# An antibody interface on a putative gamma-glutamylcyclotransferase

The target is a putative gamma-glutamylcyclotransferase from Saccharophagus degradans, possibly one domain of the protein. The site spans several helices and neighbouring loops, and the binder is an antibody Fv with heavy and light chains.

Target sequence: MSKHIFTYGSLMFAPVWRGIVDGKYRHLSAAATGIKRVKIVGQSASESYPVAFRHPSAPWLTGQLYLNVEPSDLQKLDAFEGSYYQRETIQVIADGTPYQADIYLLKRQYLHLATELPWSPQDFERDHLEAFIREYSPA

Starting design: VH: EVKLVESGGDLVKPGGSLKLSCAASGFTVSDYAMSWVRQTPDKRLEWVATIDDPVPEKYYPDSVKGRFTISRDNAKNTLYLQIDSLKSEDTAIYFCARNFQSAFLGYWGQGTSVTVSS VL: DIVMTQSPATLSVTPGDRVSLSCRASQTGNSVVHWYQQKSHESPRLLIKFNNKLVSGIPSRFSGSGSGSDFTLSINSVEPEDVGVYYCQNNDGGILTFGGGTKLEIK

The two are predicted to dock like this:
């Protein structure tokens, strides 16, 4: 079954998304409440990917909502995110309209890996995006 | 430039032990999941160990669990594979490789040859 | 676990031929595969990721297709330099599984 996917990290960026999925999907800026995005422990200063988890007091989290993602592309996204994350359904708001969308959240057993350090999409785009994209195209 | 260089392969007798090394350059070994994959004489590829990142959990197939130990020395930027209780079926070329998250192996070393013979 | 079955074991072709190499996962609907090429006396190298995404620098004559449990690597016009063994690979929960390989030969 197809699903809406709410992205909050590297998948927000078109070159990363297109490197994984095949289909073309409409996407919107969207926001979620009760979801906190931070850096994960153990990363060097040169690494930049986030984790997210449920947190009732979290401020609204802005991300990208991809509509009606097909099952074959969901399988690719699941493979990309790997074993630390579980895909869960949340409500997000895009242009005033609520959507039920799946999000990749840090598994409960790994919550201790979350830091208090905020993850910035702007910092990622400026400092890490090009290197991240190169990693998908090893020499 | 990412580079992986394995060493430590040898001719050993059954029951023996061997420690393989993989010297990494162009990246910090502790920033990535790293794997060992062996190629047996029939050209089949068999994954034998992964050490994950950022939590260095270790994964092995049942065929080697209890005999193989993956580890790393971050100060030397080196990955290791300790192989104990060697069997003839462990004869293979052993490659180290860098994982891209949980998906694929993007960089491979040249391999080191292990032969187990009585 | 997942068993990755490749066929045929050996494929002998003439340069310019279009060829297809098959990879089948033992579990239906959950597999994503990556493809590697290994030339004689070399280590494997990644060709295709996530079923059908060509790695930068790999010639456009290579392509991948399939989803679920059935996957295909295609070479639309085989060149002599393509001789080697081709492997598919899945990662399921940290367990990496390779197919048995398909040897591509030129007549």
């Amino acid at each position: 079954m197809s699903k809406h996917i709410f992205t909050y990290g590297s998948l927000m960026f078109a070159p990363v998304w297109r490197g994984i999925v095949d289909g073309k999907y409409r996407h919107l800026s969207a926001a979620a409440t009760g979801i906190k995005r931070v850096k994960i422990v153990g990363q060097s200063a040169s690494e930049s990917y986030p984790v997210a988890f449920r947190h009732p007091s979290a401020p609204w989290l802005t991300g990208q909502l991809y509509l009606n993602v097909e099952p074959s592309d969901l399988q690719k996204l699941d493979a990309f995110e790997g074993s630390y994350y579980q895909r869960e359904t949340i409500q997000v708001i895009a242009d005033g309209t609520p959507y039920q969308a799946d999000i990749y959240l840090l598994k409960r057993q790994y919550l201790h890996l979350a830091t208090e350090l905020p993850w910035s999409p702007q910092d990622f785009e400026r400092d890490h995006l090009e290197a991240f994209i190169r990693e998908y195209s090893p020499a | 430039e990412v580079k992986l260089v394995e060493s430590g392969g040898d001719l050993v007798k059954p029951g023996g032990s061997l420690k393989l090394s993989c010297a990494a350059s162009g990246f910090t070994v502790s920033d990535y999941a790293m794997s060992w994959v062996r190629q047996t004489p029939d050209k089949r590829l068999e994954w034998v160990a992964t050490i994950d990142d950022p939590v260095p959990e270790k994964y092995y197939p049942d065929s080697v669990k209890g005999r193989f130990t993956i580890s790393r020395d971050n100060a030397k930027n080196t990955l290791y594979l300790q192989i104990d209780s060697l069997k003839s079926e462990d004869t293979a070329i052993y490659f180290c490789a860098r994982n891209f998250q949980s998906a694929f192996l993007g960089y491979w070393g040249q391999g080191t040859s292990v032969t187990v013979s009585s | 676990d997942i068993v990755m079955t490749q066929s045929p074991a050996t494929l002998s072709v003439t340069p310019g031929d279009r060829v297809s190499l098959s990879c089948r996962a033992s579990q239906t609907g959950n597999s994503v595969v990556h493809w590697y090429q290994q030339k004689s006396h070399e280590s494997p190298r990644l060709l295709i990721k996530f079923n059908n995404k060509l790695v930068s620098g790999i010639p456009s004559r290579f392509s991948g297709s399939g989803s679920g449990s059935d996957f295909t690597l295609s070479i639309n016009s085989v060149e002599p330099e393509d001789v080697g063994v081709y492997y598919c690979q899945n990662n399921d929960g940290g367990i990496l599984t390779f197919g048995g390989g398909t040897k591509l030969e030129i007549k």

None of these binders has been made or assayed, so every structure and binding effect is a prediction. Numbering is sequential along each chain. Binder residues are labelled heavy or light, and all others belong to the target. Each mutant is compared with the parent, the best design so far, and its substitutions are kept only if it improves on that parent.

## The heavy loops and light CDR-L2

Heavy F104Y + light N51E gives a large predicted loss. In the parent, heavy Phe104 in CDR-H3 lies against Tyr136, and light Asn51 in CDR-L2 against Lys76. Glutamate might seem a natural partner for that lysine, but the mutant cannot be placed reliably on the target, leaving the cause open.

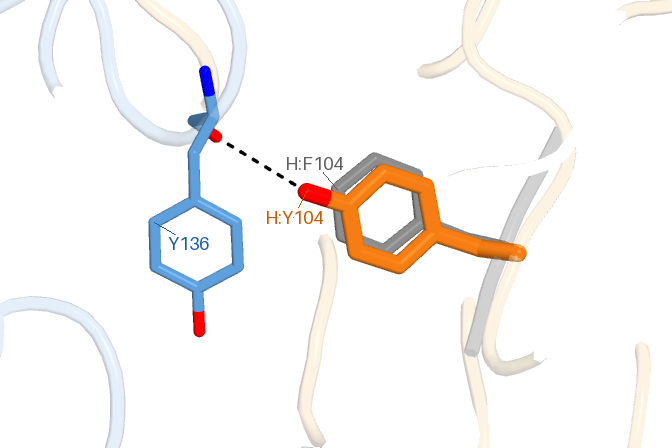
Heavy F104Y beside Tyr136, with the old side chain gray, the new one orange and target residues blue. Throughout, dashed lines are the polar contacts of just the one model drawn; the text counts only contacts that most of the models share.

Heavy Y32H + heavy P54F is predicted to stabilize the complex and becomes the parent. In CDR-H1, histidine only grazes Glu135, as tyrosine did. In CDR-H2, phenylalanine keeps proline's contacts with Ile40 and Tyr84, while heavy Asp52 and heavy Val55 gain packing on Tyr84, the latter also on Tyr110. The loop may fit this aromatic surface more closely, though neither substitution can be credited separately.

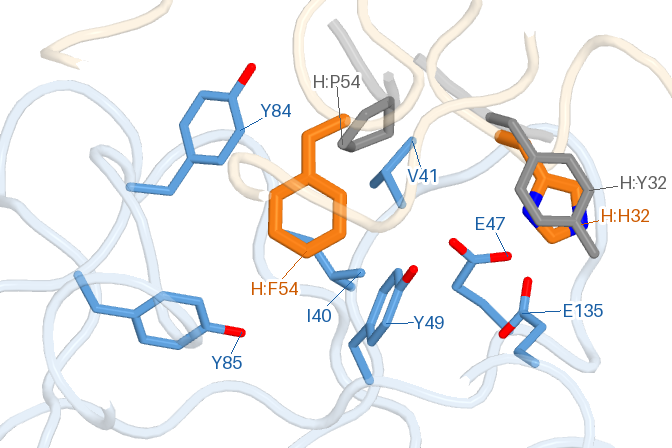
Heavy P54F and heavy Y32H with Ile40, Tyr49, Tyr84 and Glu135.

With light F50N, predicted binding is far weaker. The parent's ring rests on Ile20, Lys76 and Phe80, and its backbone hydrogen-bonds to Lys76. The mutant has no dependable binding pose, suggesting that a small polar amide cannot replace the ring on this largely hydrophobic patch.

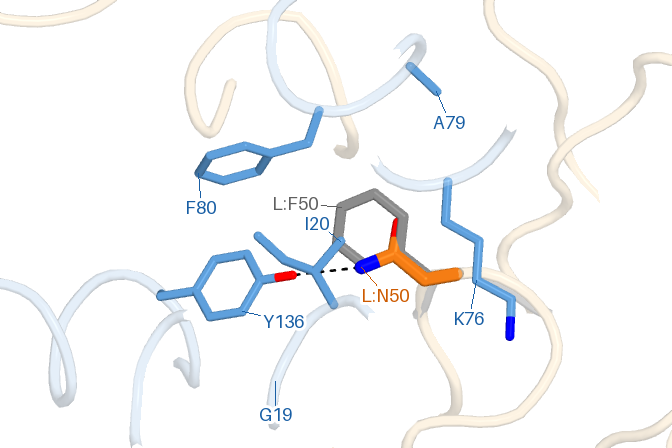
Light F50N with Ile20, Lys76, Ala79 and Phe80.

Heavy F100N is predicted to diminish binding. Phenylalanine at this CDR-H3 position reaches Phe80, Glu135 and Tyr136, whereas asparagine retains only Tyr136. The ring probably matters because it bridges aromatic residues from separate helices.

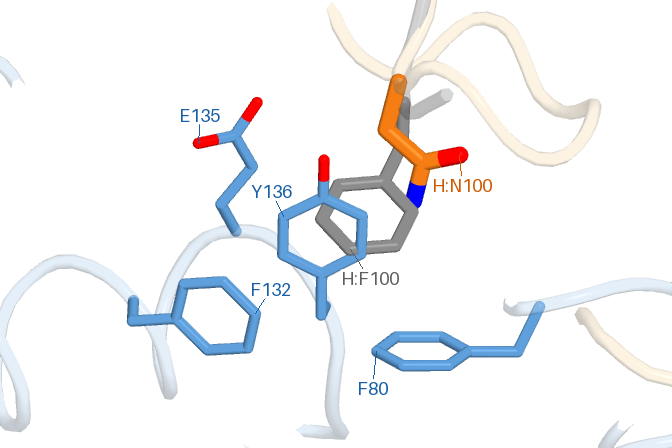
Heavy F100N with Phe80, Phe132, Glu135 and Tyr136.

Light F50Q + light N51E is predicted to destabilize the complex severely. The ring that covered Ile20, Lys76 and Phe80 again becomes an amide, and no convincing pose emerges. Losing the ring could be enough, so the glutamate's own effect near Lys76 stays unknown.

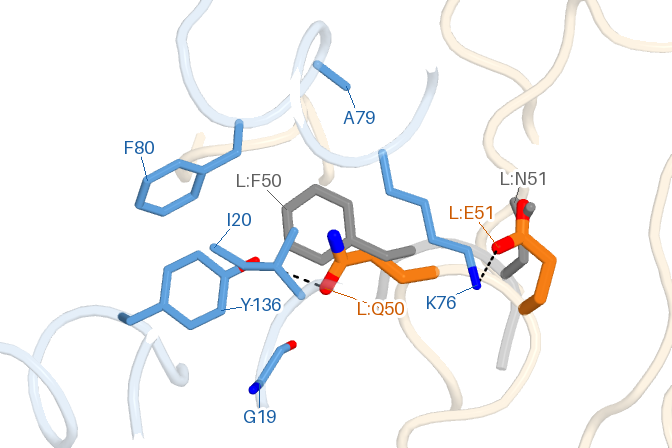
Light F50Q and light N51E with Ile20, Lys76 and Phe80.

## Around Tyr49, Phe80 and Tyr136

For heavy F54Y + heavy Q101G, the result is a predicted loss. Tyrosine keeps Ile40 but trades Tyr84 for Gly42, Glu47 and Tyr49. Glycine, lacking a side chain, gives up the glutamine's packing on Tyr49 and Phe80. Either change could be responsible.

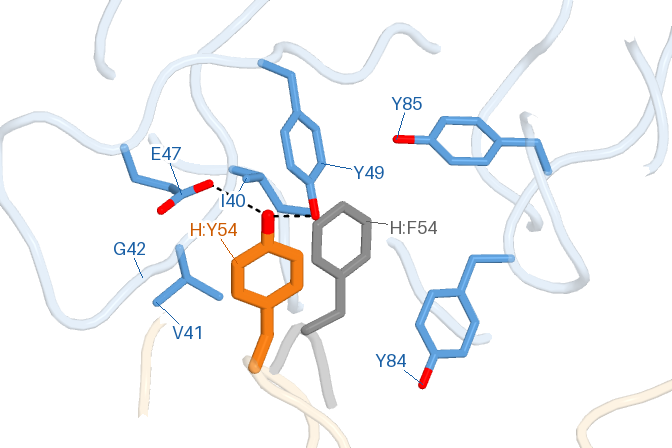
Heavy F54Y with Ile40, Gly42, Glu47, Tyr49 and Tyr84.

Heavy Q101K brings a predicted gain and is carried forward. Lysine preserves the packing on Tyr49 and Phe80 and adds a salt bridge to Glu81. Its hydrocarbon stem can lie against the rings while its charged tip meets the acid, which likely explains the improvement. Heavy Tyr107 also picks up contact with Pro138.

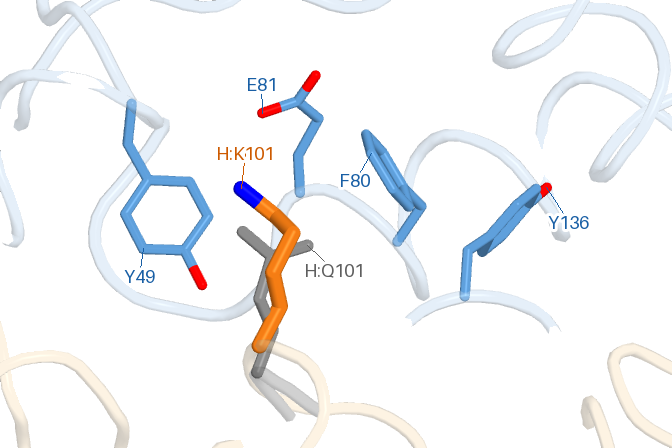
Heavy Q101K with Tyr49, Phe80 and Glu81.

Predicted binding is weaker with heavy F104N. The phenylalanine only brushes Tyr136 in this parent, and asparagine makes no lasting contact. Elsewhere, heavy His32 loses a hydrogen bond to Glu135, and CDR-H2 loses some packing on Tyr84 and Tyr85. The ring may therefore help position the heavy loops.

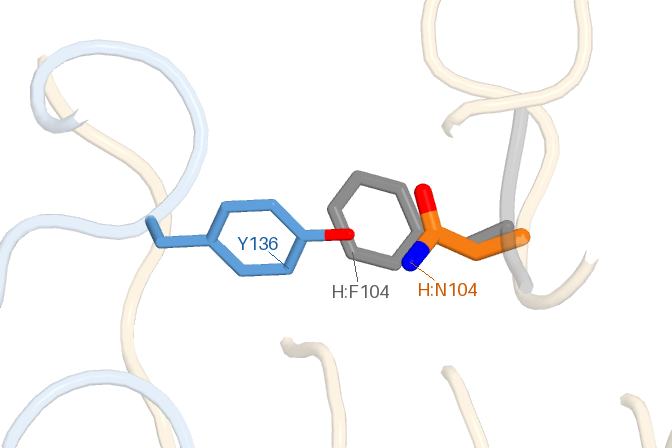
Heavy F104N beside Tyr136.

Light F50I + light K53L produces a large predicted loss, with no trustworthy pose. Besides the ring's packing, the parent has light Lys53 lying along Gly19, Ile20 and Val21, hydrogen-bonding to the backbone of Arg18 and Val21, and forming a salt bridge with Asp22. Leucine's side chain cannot make those polar bonds, and isoleucine offers less surface than phenylalanine. Their separate costs are unresolved.

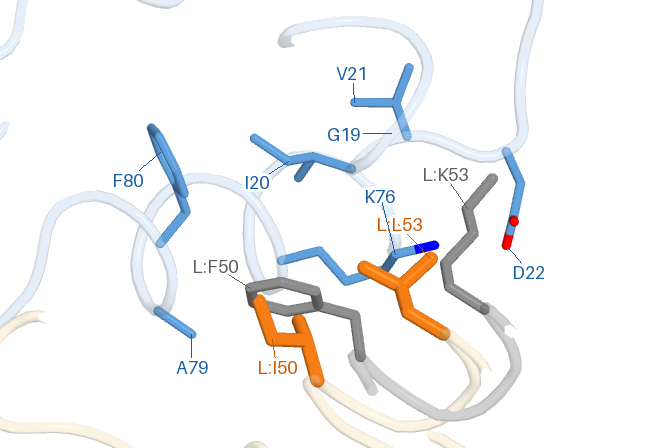
Light K53L and light F50I with Ile20, Val21, Asp22, Lys76 and Phe80.

## CDR-H2 and the aromatic patches

Heavy V55T leaves predicted binding about the same, so valine stays. Threonine has a similar branched shape and keeps the packing on Tyr84, Tyr110 and Leu113. Heavy Asp31 gains backbone hydrogen bonds to Gln43 and Ser44, while heavy Tyr59 loses its bond to Tyr84, with no net benefit.

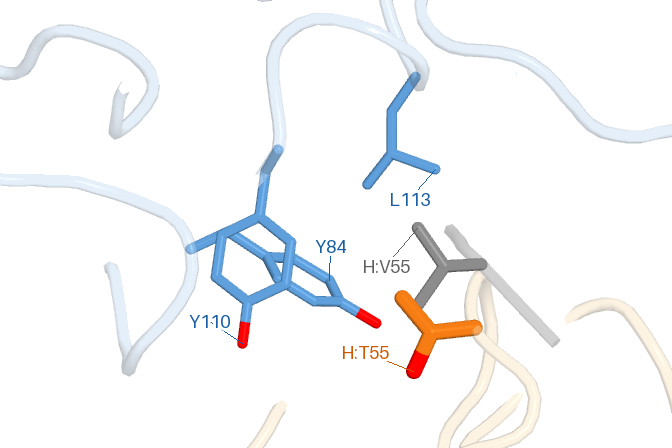
Heavy V55T with Tyr84, Tyr110 and Leu113.

Heavy F54Y + heavy F100L is predicted to destabilize the complex. Tyrosine again leaves Tyr84, shifting toward Val41, Gly42 and Tyr49. Leucine holds Glu135 and Tyr136 but misses Phe80 and Phe132, suggesting that hydrophobicity cannot make up for a ring's reach. New hydrogen bonds elsewhere do not compensate, and either substitution may contribute.

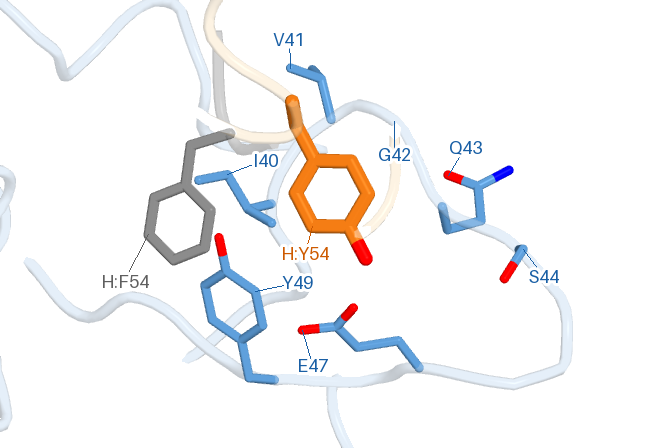
Heavy F54Y with Ile40, Val41, Gly42 and Tyr49.

Heavy D52Y + light F50V is predicted to diminish binding sharply. In CDR-H2, tyrosine packs on Ser83 and Tyr84 but drops the aspartate's hydrogen bond to Tyr84. Valine touches only Lys76, abandoning Ile20, Ala79, Phe80 and Tyr136. That stripped patch fits the earlier light Phe50 results, although the tyrosine may add to the cost.

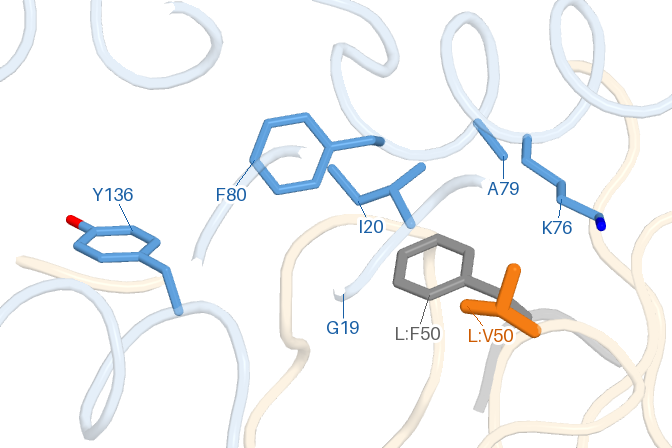
Light F50V with Ile20, Lys76, Ala79, Phe80 and Tyr136.

## The loops around Pro138, Ser44 and Tyr84

Heavy Y107F makes no appreciable difference to predicted binding and is not kept. Both rings pack on Pro138, so the hydroxyl at this CDR-H3 position appears dispensable.

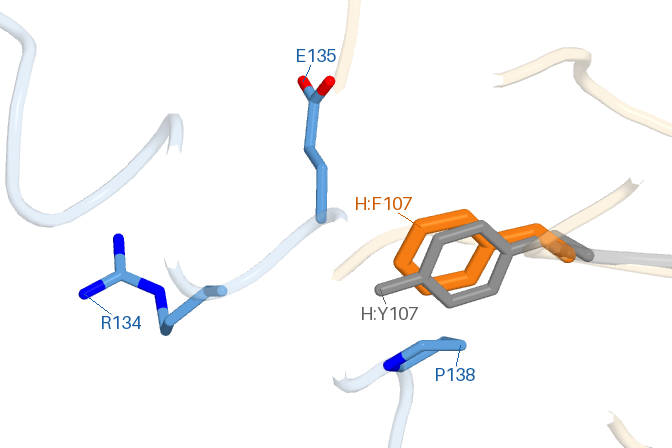
Heavy Y107F with Arg134, Glu135 and Pro138.

With light S56Q, predicted binding is essentially unchanged, and serine remains. The longer glutamine in CDR-L2 turns a glancing contact with Ser137 into packing, but covering a small polar residue seems to be worth little.

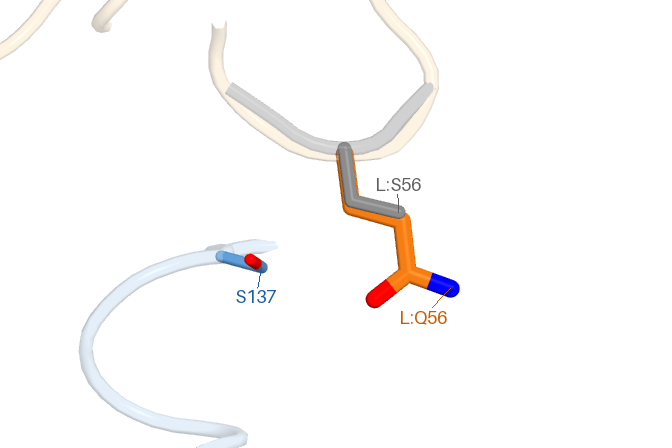
Light S56Q beside Ser137.

A predicted loss follows heavy D31Y + heavy S102M. In CDR-H1, tyrosine still packs on Ser44 but forfeits the aspartate's hydrogen bond. In CDR-H3, methionine merely skims Tyr84, where serine skimmed Ala79 and Gly82. The extra bulk apparently buys little to offset the missing bond, though the two effects are not separated.

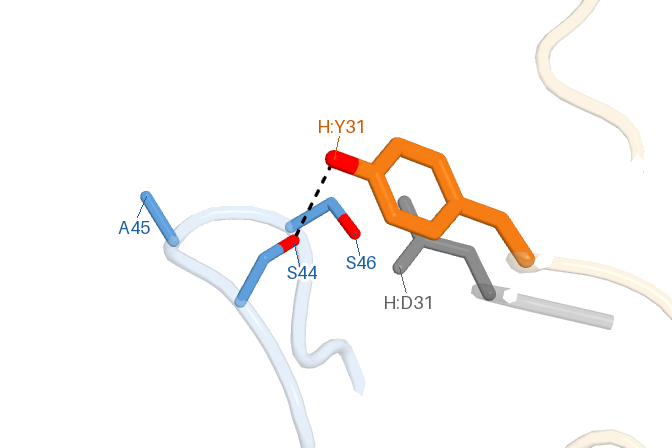
Heavy D31Y with Ser44, Ala45 and Ser46.

Heavy D52L + light V55I is predicted to boost binding, and both substitutions are kept. Leucine packs on Tyr84 without the aspartate's hydrogen bond. Tyr84 also loses its bond to heavy Tyr59, but gains bonds to heavy Asp53 and the backbone of heavy Phe54. In CDR-L2, isoleucine contacts Ser137 and Pro138 as valine did. Avoiding a partly buried charge or filling space beside the proline could explain the gain.

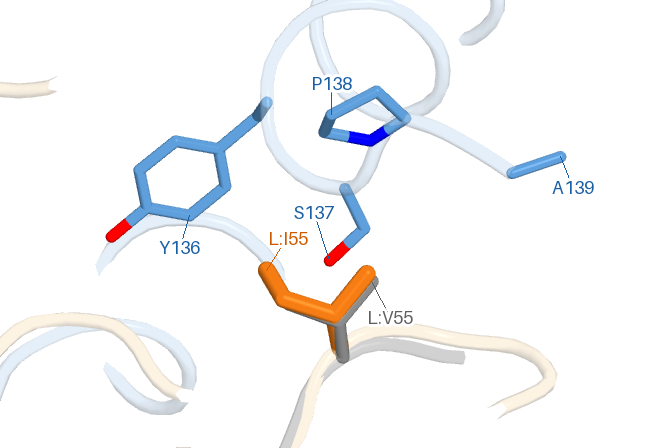
Light V55I with Tyr136, Ser137, Pro138 and Ala139.

## What the target asks of a binder

The best design overall combines heavy Y32H + P54F + D52L + Q101K with light V55I. Its interface is modelled with confidence, and predicted binding is far stronger than at the start.

Final design: VH: EVKLVESGGDLVKPGGSLKLSCAASGFTVSDHAMSWVRQTPDKRLEWVATILDFVPEKYYPDSVKGRFTISRDNAKNTLYLQIDSLKSEDTAIYFCARNFKSAFLGYWGQGTSVTVSS VL: DIVMTQSPATLSVTPGDRVSLSCRASQTGNSVVHWYQQKSHESPRLLIKFNNKLISGIPSRFSGSGSGSDFTLSINSVEPEDVGVYYCQNNDGGILTFGGGTKLEIK

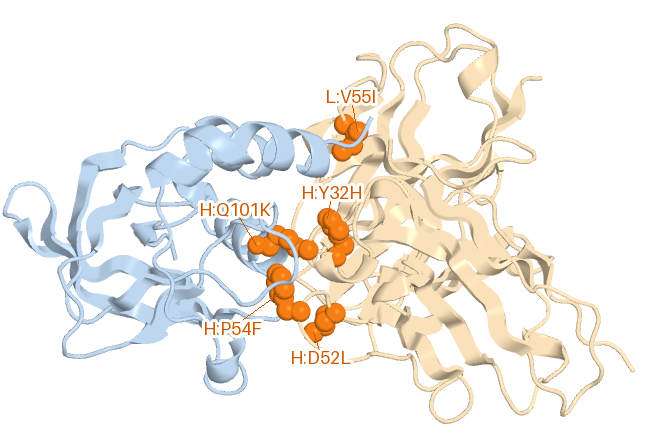
The final complex, with the target pale blue, the binder pale orange and side chains that differ from the start as orange spheres.

The predictions favor aromatic rings at light position 50, over Ile20, Lys76, Ala79 and Phe80, and at heavy position 100, across Phe80, Phe132, Glu135 and Tyr136. Phenylalanine is also preferred to asparagine at heavy position 104. Heavy Phe54 and heavy Leu52 supply nonpolar packing on Tyr84, though each arrived with another substitution.

Around this core, the favored design pairs charges: heavy Lys101 with Glu81 and, retained from the start, light Lys53 with Asp22 and heavy Arg98 with Glu135. Heavy Asp31 provides hydrogen bonding to Ser44. Heavy positions 55 and 107 and light position 56 tolerate the modest changes tried.

Above all, the predictions argue against smaller side chains, polar or aliphatic, at light position 50 and heavy position 100. Tyrosine at heavy position 54 and glutamate at light position 51 also warrant caution, since each appears only in paired mutants with weaker predicted binding.